The target is SdpR, a transcriptional repressor from Bacillota. Its binding site combines two short helices bearing acidic side chains, the loop between them and a neighbouring pair of strands.

Target sequence: MDYERFAKILKVMSDKSRLEIIDMLSCGELCACDILEHFDFSQPTLSHHMKQLKECGLISSYKDGTKVMYVLNDVLCKEMMSFQSDLFNASERCICHSSK

Starting minibinder, 93 residues: GKSEEEEVREVREEFERLENRIDRAIERGASLEDLRRLLRALQDFREELRRVARRFRENGLKAFEELREVARRAARFMFRFKKRIRRWAEENQ

Predicted complex (target, then binder):
């Protein structure tokens, strides 16, 4: 993870609806109908949001019969949390951050 | 051992018991600390369900789709519960 990649992902996350979608998917895999239940916007609007999230790598999708399932990319999310933690922490390693 | 139908029933019943515990805690105005404990319990259940579902998929068990439906129900419920906890925390800051 570098500054350029992190910034690109943050730009995609910089949307209230996309943050809520990420939050929903952090709870488990969901289909479009599950996600739409919680929003007032149209299916084309949802498709736009999901495209943005897929293109930056935060989610993936697969077909399950007649529905498309969406999955949060846990690995990338953990990488982002680690990078963000380093950004906010002036010292990468100090005794107060070590397990005792 | 245990039949796949029995395992699915046990998983579903465990979810329903946890769902009821959470609903009752919300109704009686439980503390933020108690609600967060219940959220952790729901997270633990989801992780165990994921392990069970993986085993069912890997062994080609017929009841795998029933476990997926429980997982979708749990995901939807967990999102609503997380939103309620956040709203409670914001209102009591």
């Amino acid at each position: 993870m570098d500054y350029e990649r992190f910034a690109k992902i943050l730009k995609v996350m910089s949307d209230k609806s996309r943050l809520e979608i990420i939050d929903m998917l952090s709870c488990g895999e969901l289909c479009a109908c599950d996600i739409l239940e919680h929003f007032d916007f149209s299916q084309p609007t949802l498709s736009h949001h999901m495209k943005q999230l897929k293109e930056c790598g935060l989610i993936s999708s697969y077909k399950d019969g007649t529905k498309v399932m969406y999955v949060l990319n846990d690995v990338l999310c953990k990488e982002m949390m680690s990078f963000q933690s380093d950004l906010f922490n002036a010292s990468e390693r100090c005794i107060c951050h070590s397990s005792k | 051992g245990k039949s796949e139908e029995e395992e699915v029933r046990e998983v579903r019943e465990e979810f329903e018991r946890l769902e009821n515990r959470i609903d009752r805690a919300i109704e009686r105005g439980a503390s933020l600390e108690d609600l967060r404990r219940l959220l952790r319990a729901l997270q633990d259940f989801r992780e165990e369900l994921r392990r069970v579902a993986r085993r069912f998929r890997e062994n080609g068990l017929k009841a795998f789709e029933e476990l997926r439906e429980v997982a979708r129900r749990a995901a939807r419920f967990m999102f609503r519960f997380k939103k309620r906890i956040r709203r409670w925390a914001e209102e009591n800051q």

The binder meets this site mainly through helix 3, with help from helix 2. All structures and changes in binding described here are computed, not measured. Each candidate is made from the reference, the best design so far, and its swaps carry forward only if it comes out ahead.

## Candidate 1

In M78F+R80L+K82N, the original M78 rests on target C27, and R80 has no steady partner. K82 forms a salt bridge with target D23, hydrogen bonds to S26 and touches C27. The candidate is predicted to bind more weakly and cannot be placed reliably. Losing the lysine's bonds is a plausible cause, though no swap is isolated.

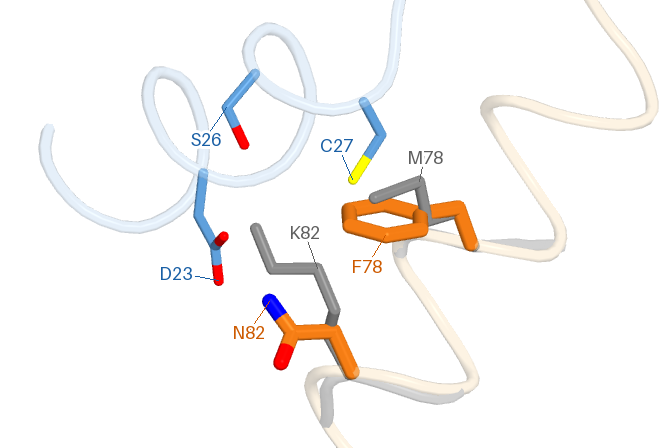
K82N and M78F overlaid on the earlier pose, with old side chains gray, new ones orange and target D23, S26 and C27 blue. In every panel, a dashed line is a polar contact in that particular model; a bond that most other predictions lack is treated as absent in the text.

## Candidate 2

A75M enlarges an alanine that sits against target C27 and G28. The swap is predicted to be deleterious. No dependable pose emerges, perhaps because helix 3 passes too close to the target loop to accommodate methionine.

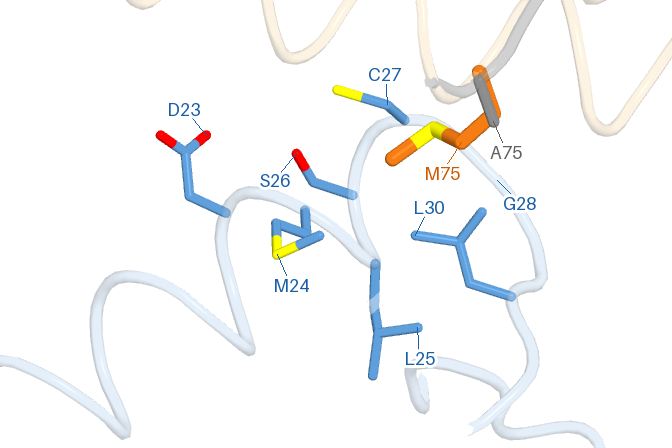
A75M overlaid on the earlier pose, near target C27, G28 and L30.

## Candidate 3

E65H replaces a glutamate lying near another negative charge, target D64. The candidate is predicted to bind more tightly and becomes the reference. H65 hydrogen bonds to D64, and binder E69 gains a salt bridge with target K67. Exchanging repulsion for a hydrogen bond probably explains the gain.

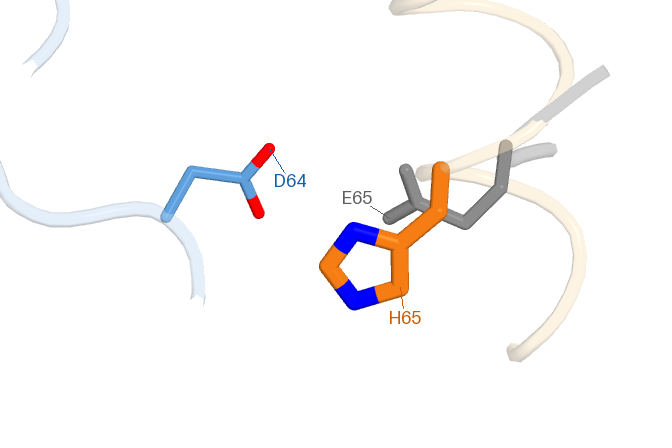
E65H beside target D64.

## Candidate 4

On helix 2, R50Y replaces an arginine that pairs with target D74. It comes out ahead in the prediction and is kept. Y50 lies against target G28 and E29 and hydrogen bonds to the E29 backbone. A flat ring can approach glycine closely, and that fit seems to outweigh the salt bridge.

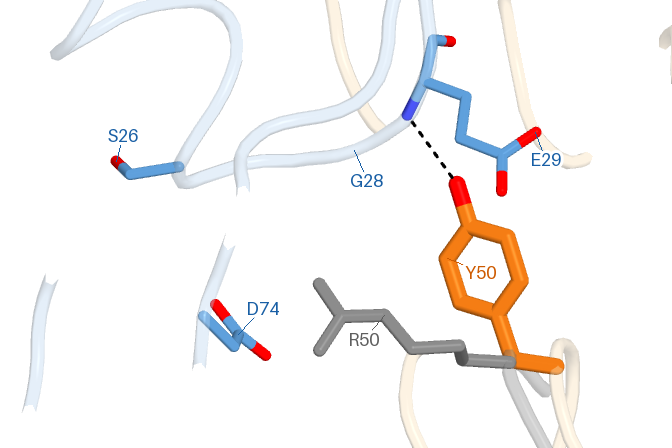
R50Y with target G28, E29 and D74.

## Candidate 5

R46H+R86A changes two arginines: R46 hydrogen bonds to the backbone of target S26, and R86 pairs with target D23. Predicted binding is worse. H46 bonds to the target's C27 backbone instead, while A86 makes no lasting contact. A new salt bridge from binder K83 to target E20 apparently fails to compensate.

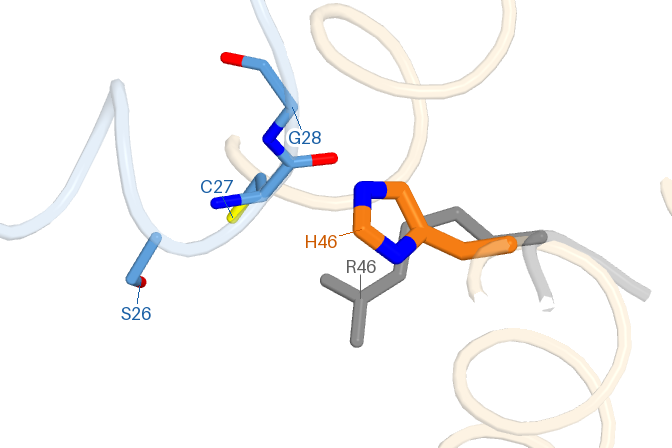
R46H near target S26, C27 and G28.

## Candidate 6

In R76K+F79Y, the arginine forms a salt bridge with target D34, and the phenylalanine rests on target D23, M24 and H38. The pair is predicted to be beneficial and carries forward. K76 reaches both D34 and E37 of the target, Y79 keeps the ring's contacts, and binder R46 adds a hydrogen bond to the target's C27 backbone. The extra charge pairing may help, but neither swap can be credited alone.

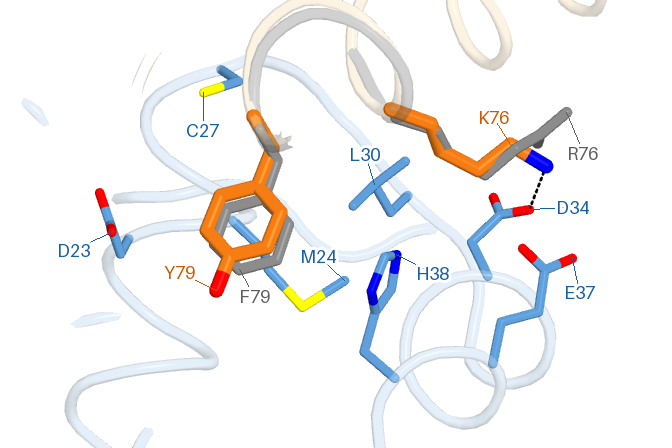
R76K and F79Y with target D23, M24, D34, E37 and H38.

## Candidate 7

Y50M+R86L replaces the tyrosine bonded to the backbone of target E29 and the arginine paired with target D23. This candidate is predicted to bind much more weakly. M50 only grazes E29, and L86 has no steady partner. Both are nonpolar, so the lost polar bonds are a likely cause.

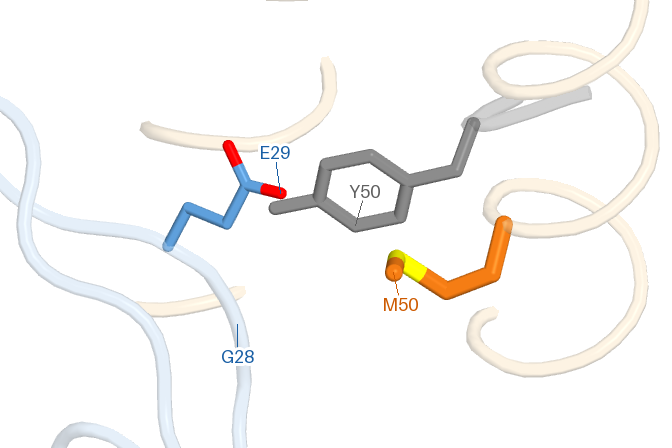
Y50M beside target G28 and E29.

## Candidate 8

Y79E puts glutamate where a ring covers target D23, M24 and H38. It falls far behind in the prediction, and its placement is uncertain. The swap probably both removes aromatic packing and brings a negative charge up against D23.

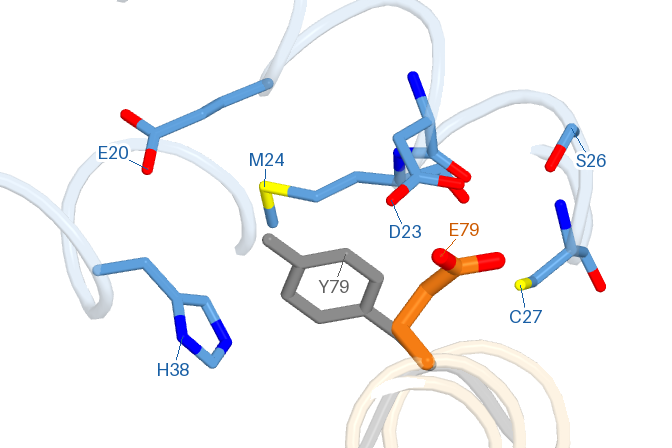
Y79E overlaid on the earlier pose, near target E20, D23, M24 and H38.

## Candidate 9

Q43I+R68N alters a glutamine with no steady target contact and an arginine salt-bridged to target D64. The result is predicted to bind better and becomes the reference. I43 remains unengaged, while N68 hydrogen bonds to target Y62 and D64. Binder F64 now touches Y62 and binder R72 touches target K67, although binder A75 loses contact with target C27. The shorter asparagine may let the helix settle against the strands, though I43 could also contribute.

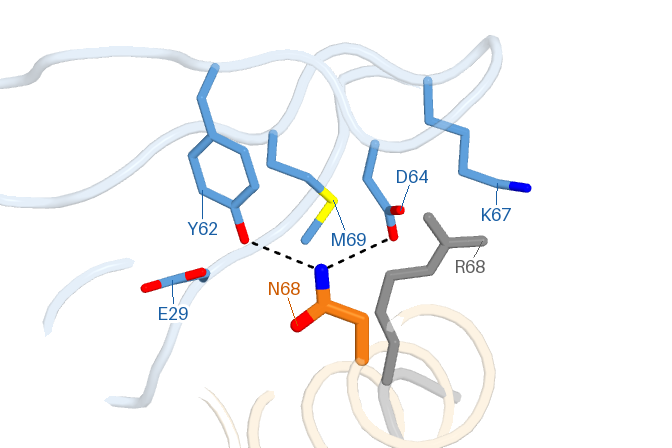
R68N with target Y62, D64, K67 and M69.

## Candidate 10

R72D+K82R+R86E changes three positive residues. R72 pairs with target D34 and lies against K67 and M69, while K82 and R86 both pair with target D23. The combination is predicted to be strongly deleterious, and no trustworthy pose is found. The two charge reversals would face aspartates, making repulsion a likely reason.

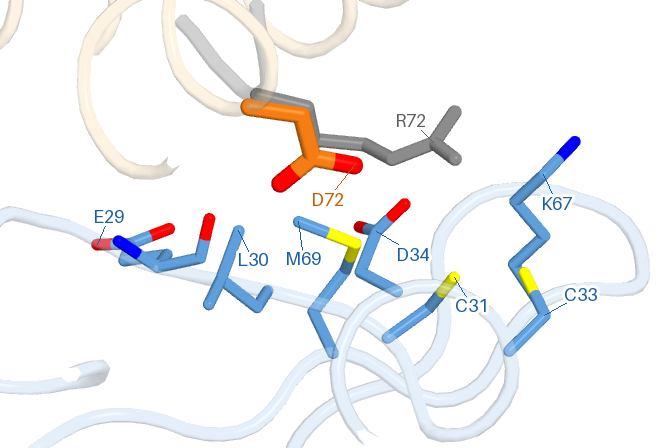
R72D overlaid on the earlier pose, near target D34, K67 and M69.

## Candidate 11

I26V+E47D+K83L makes one swap in each helix, all at positions without steady target contacts. It comes out ahead in the prediction, and all three are kept. L83 just brushes target D23, and the other two remain unengaged. The contacts do not explain this gain.

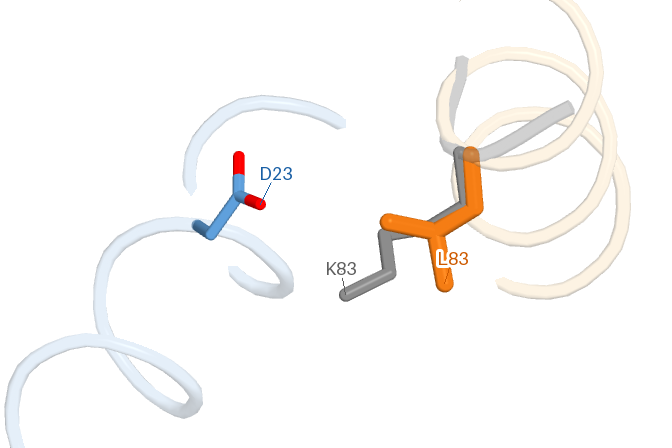
K83L near target D23.

## Candidate 12

E66K reverses a charge on helix 3 that has no regular target partner. The swap is predicted to be neutral, so the reference stands. K66 finds no partner either, and binder E69 loses its salt bridge with target K67, suggesting that this bridge matters little.

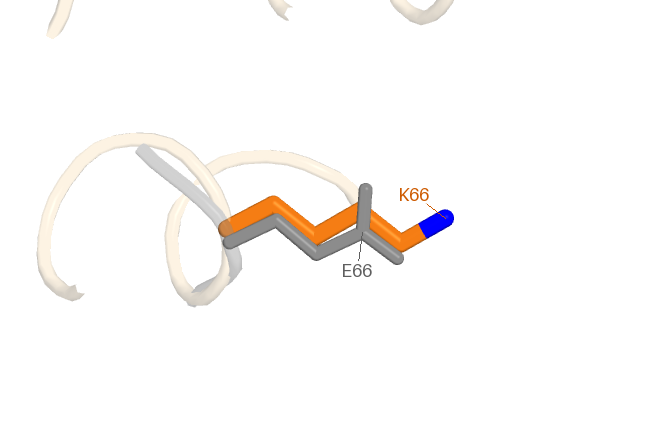
E66K, with no target residue close enough to draw.

## Candidate 13

K76Y replaces the lysine paired with target D34 and E37. The candidate is predicted to bind worse. Y76 rests against target M24 and E37, and binder Y79 gains a hydrogen bond to target H38. However, the lysine's salt bridges vanish, as does that of binder E69. This acidic patch seems to prefer charge to added packing.

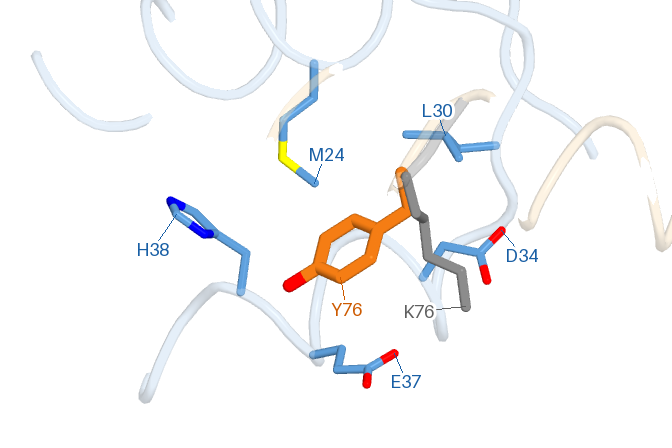
K76Y with target M24, D34, E37 and H38.

## Candidate 14

R46Q changes an arginine that touches target C27 and hydrogen bonds to the backbones of S26 and C27. It comes out behind in the prediction. Q46 retains only the bond to C27. Arginine's length and multiple hydrogen bond donors probably span these backbone positions better.

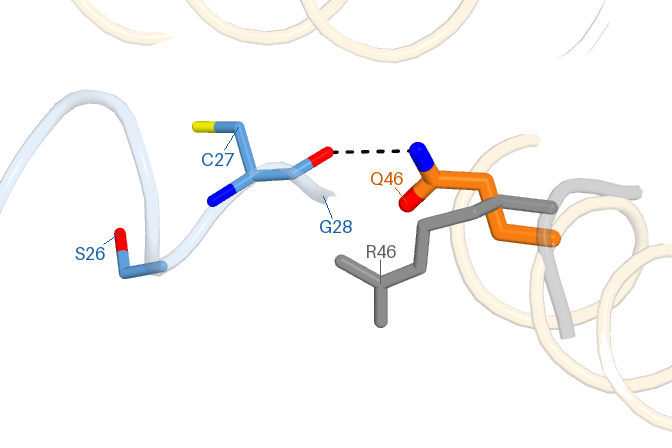
R46Q beside target S26, C27 and G28.

## Candidate 15

R46F+F64H replaces that same arginine along with a phenylalanine resting on target D64. Predicted binding is far weaker. F46 lies on target G28 without the backbone bonds, and H64 scarcely reaches D64. Binder Y50, N68 and E69 also lose contacts, suggesting a loosening across both the loop and the strands.

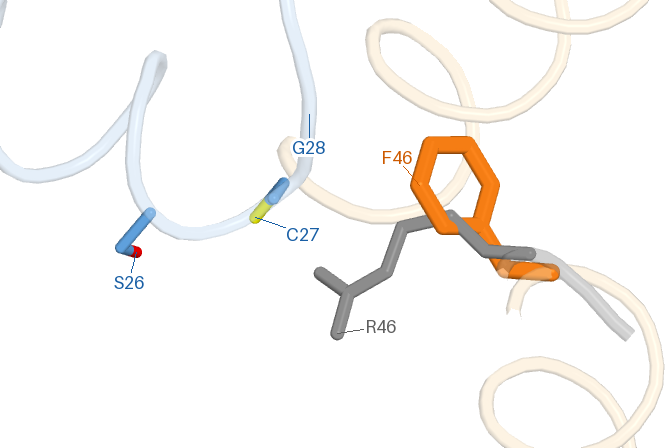
R46F near target S26, C27 and G28.

## Candidate 16

H65E+R72D+Y79F alters the histidine bonded to target D64, the arginine paired with target D34, and the ring covering target D23, M24, C27 and H38. It is predicted to bind much worse, with no reliable placement. New acids facing D64 and D34 are likelier causes than the ring change, since earlier references carry F79.

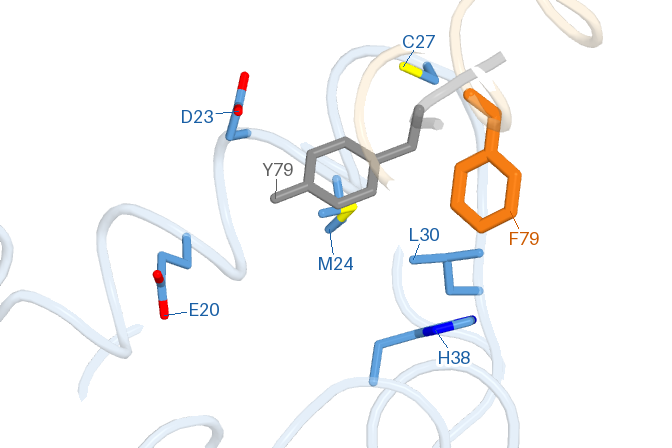
Y79F overlaid on the earlier pose, near target D23, M24, C27 and H38.

## Candidate 17

In E69Q+A75S, the glutamate pairs with target K67 and the alanine nestles against target G28 and L30. The pair is predicted to be deleterious. Q69 loses the bridge, S75 keeps the packing and adds a hydrogen bond to the target's E29 backbone, and binder R46 stops packing against target C27. Burying a hydroxyl may cost more than its bond returns, though the swaps are not separated.

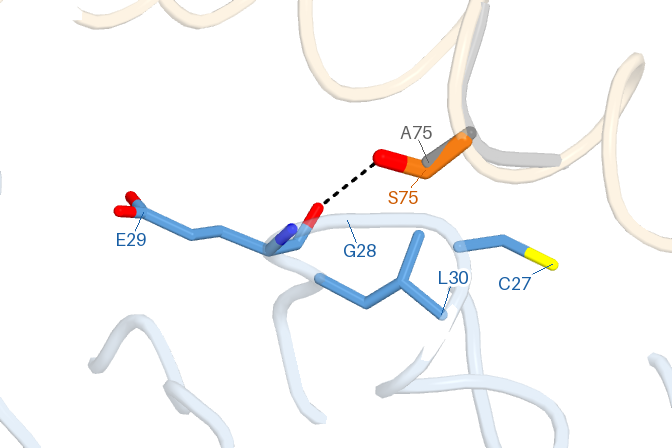
A75S with target C27, G28, E29 and L30.

## Candidate 18

R46H+R72E replaces the arginines that hold the target's S26 and C27 backbone and its D34 side chain. The candidate lands far behind in the prediction. H46 only skims target C27 and G28, and binder Y50 loses its hold on the loop. E72 pairs with target K67 and still touches M69, but sits near D34. That repulsion and the lost loop contacts probably outweigh the new bridge.

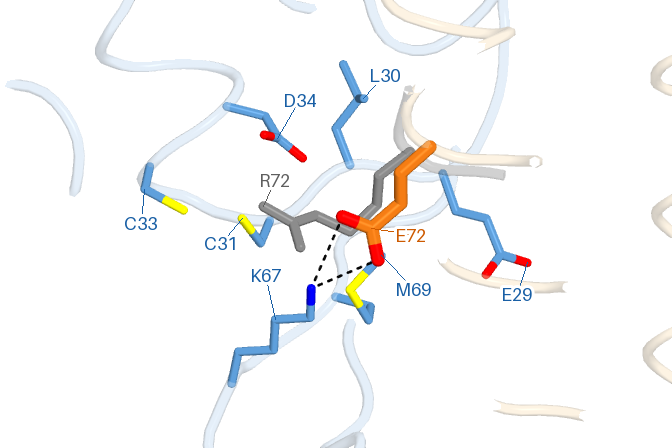
R72E with target D34, K67 and M69.

## What SdpR wants from a binder

The best design is candidate 11, which carries I26V+Q43I+E47D+R50Y+E65H+R68N+R76K+F79Y+K83L. It is predicted to bind far more tightly than the start, and its interface is modelled with confidence.

Final sequence: GKSEEEEVREVREEFERLENRIDRAVERGASLEDLRRLLRALIDFRDELYRVARRFRENGLKAFHELNEVARRAAKFMYRFKLRIRRWAEENQ

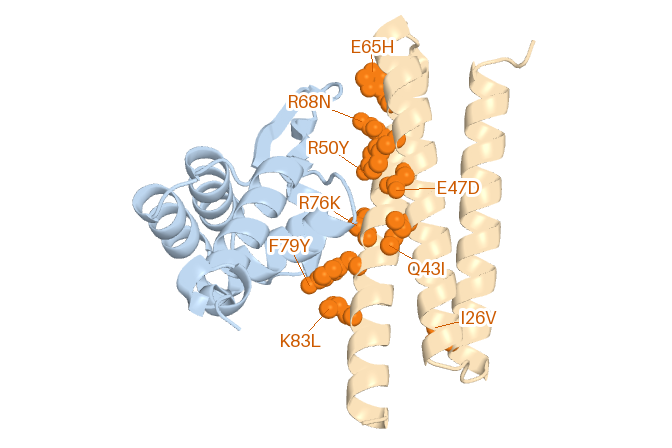
The final complex, with the target pale blue, the binder pale orange and side chains that differ from the start as orange spheres.

The predictions favor positive side chains facing the target's acidic helices: binder R72 and K76 at D34, K76 also at E37, and K82 and R86 at D23. Between them, binder position 79 suits an aromatic ring over target M24 and H38.

Around the target loop, they favor backbone hydrogen bonds from binder R46 and Y50 and a small alanine at 75, with M78 resting on target C27. At the strands, they favor neutral hydrogen bonding groups, with binder H65 and N68 engaging target D64 and N68 also reaching Y62.

They disfavor acids at binder positions 65, 72 and 79, a bulky residue at 75, and giving up arginine at 46 or the charge at 76. Candidates that replace R86 also fall behind, although the evidence at 72, 78, 82 and 86 comes only from combined swaps.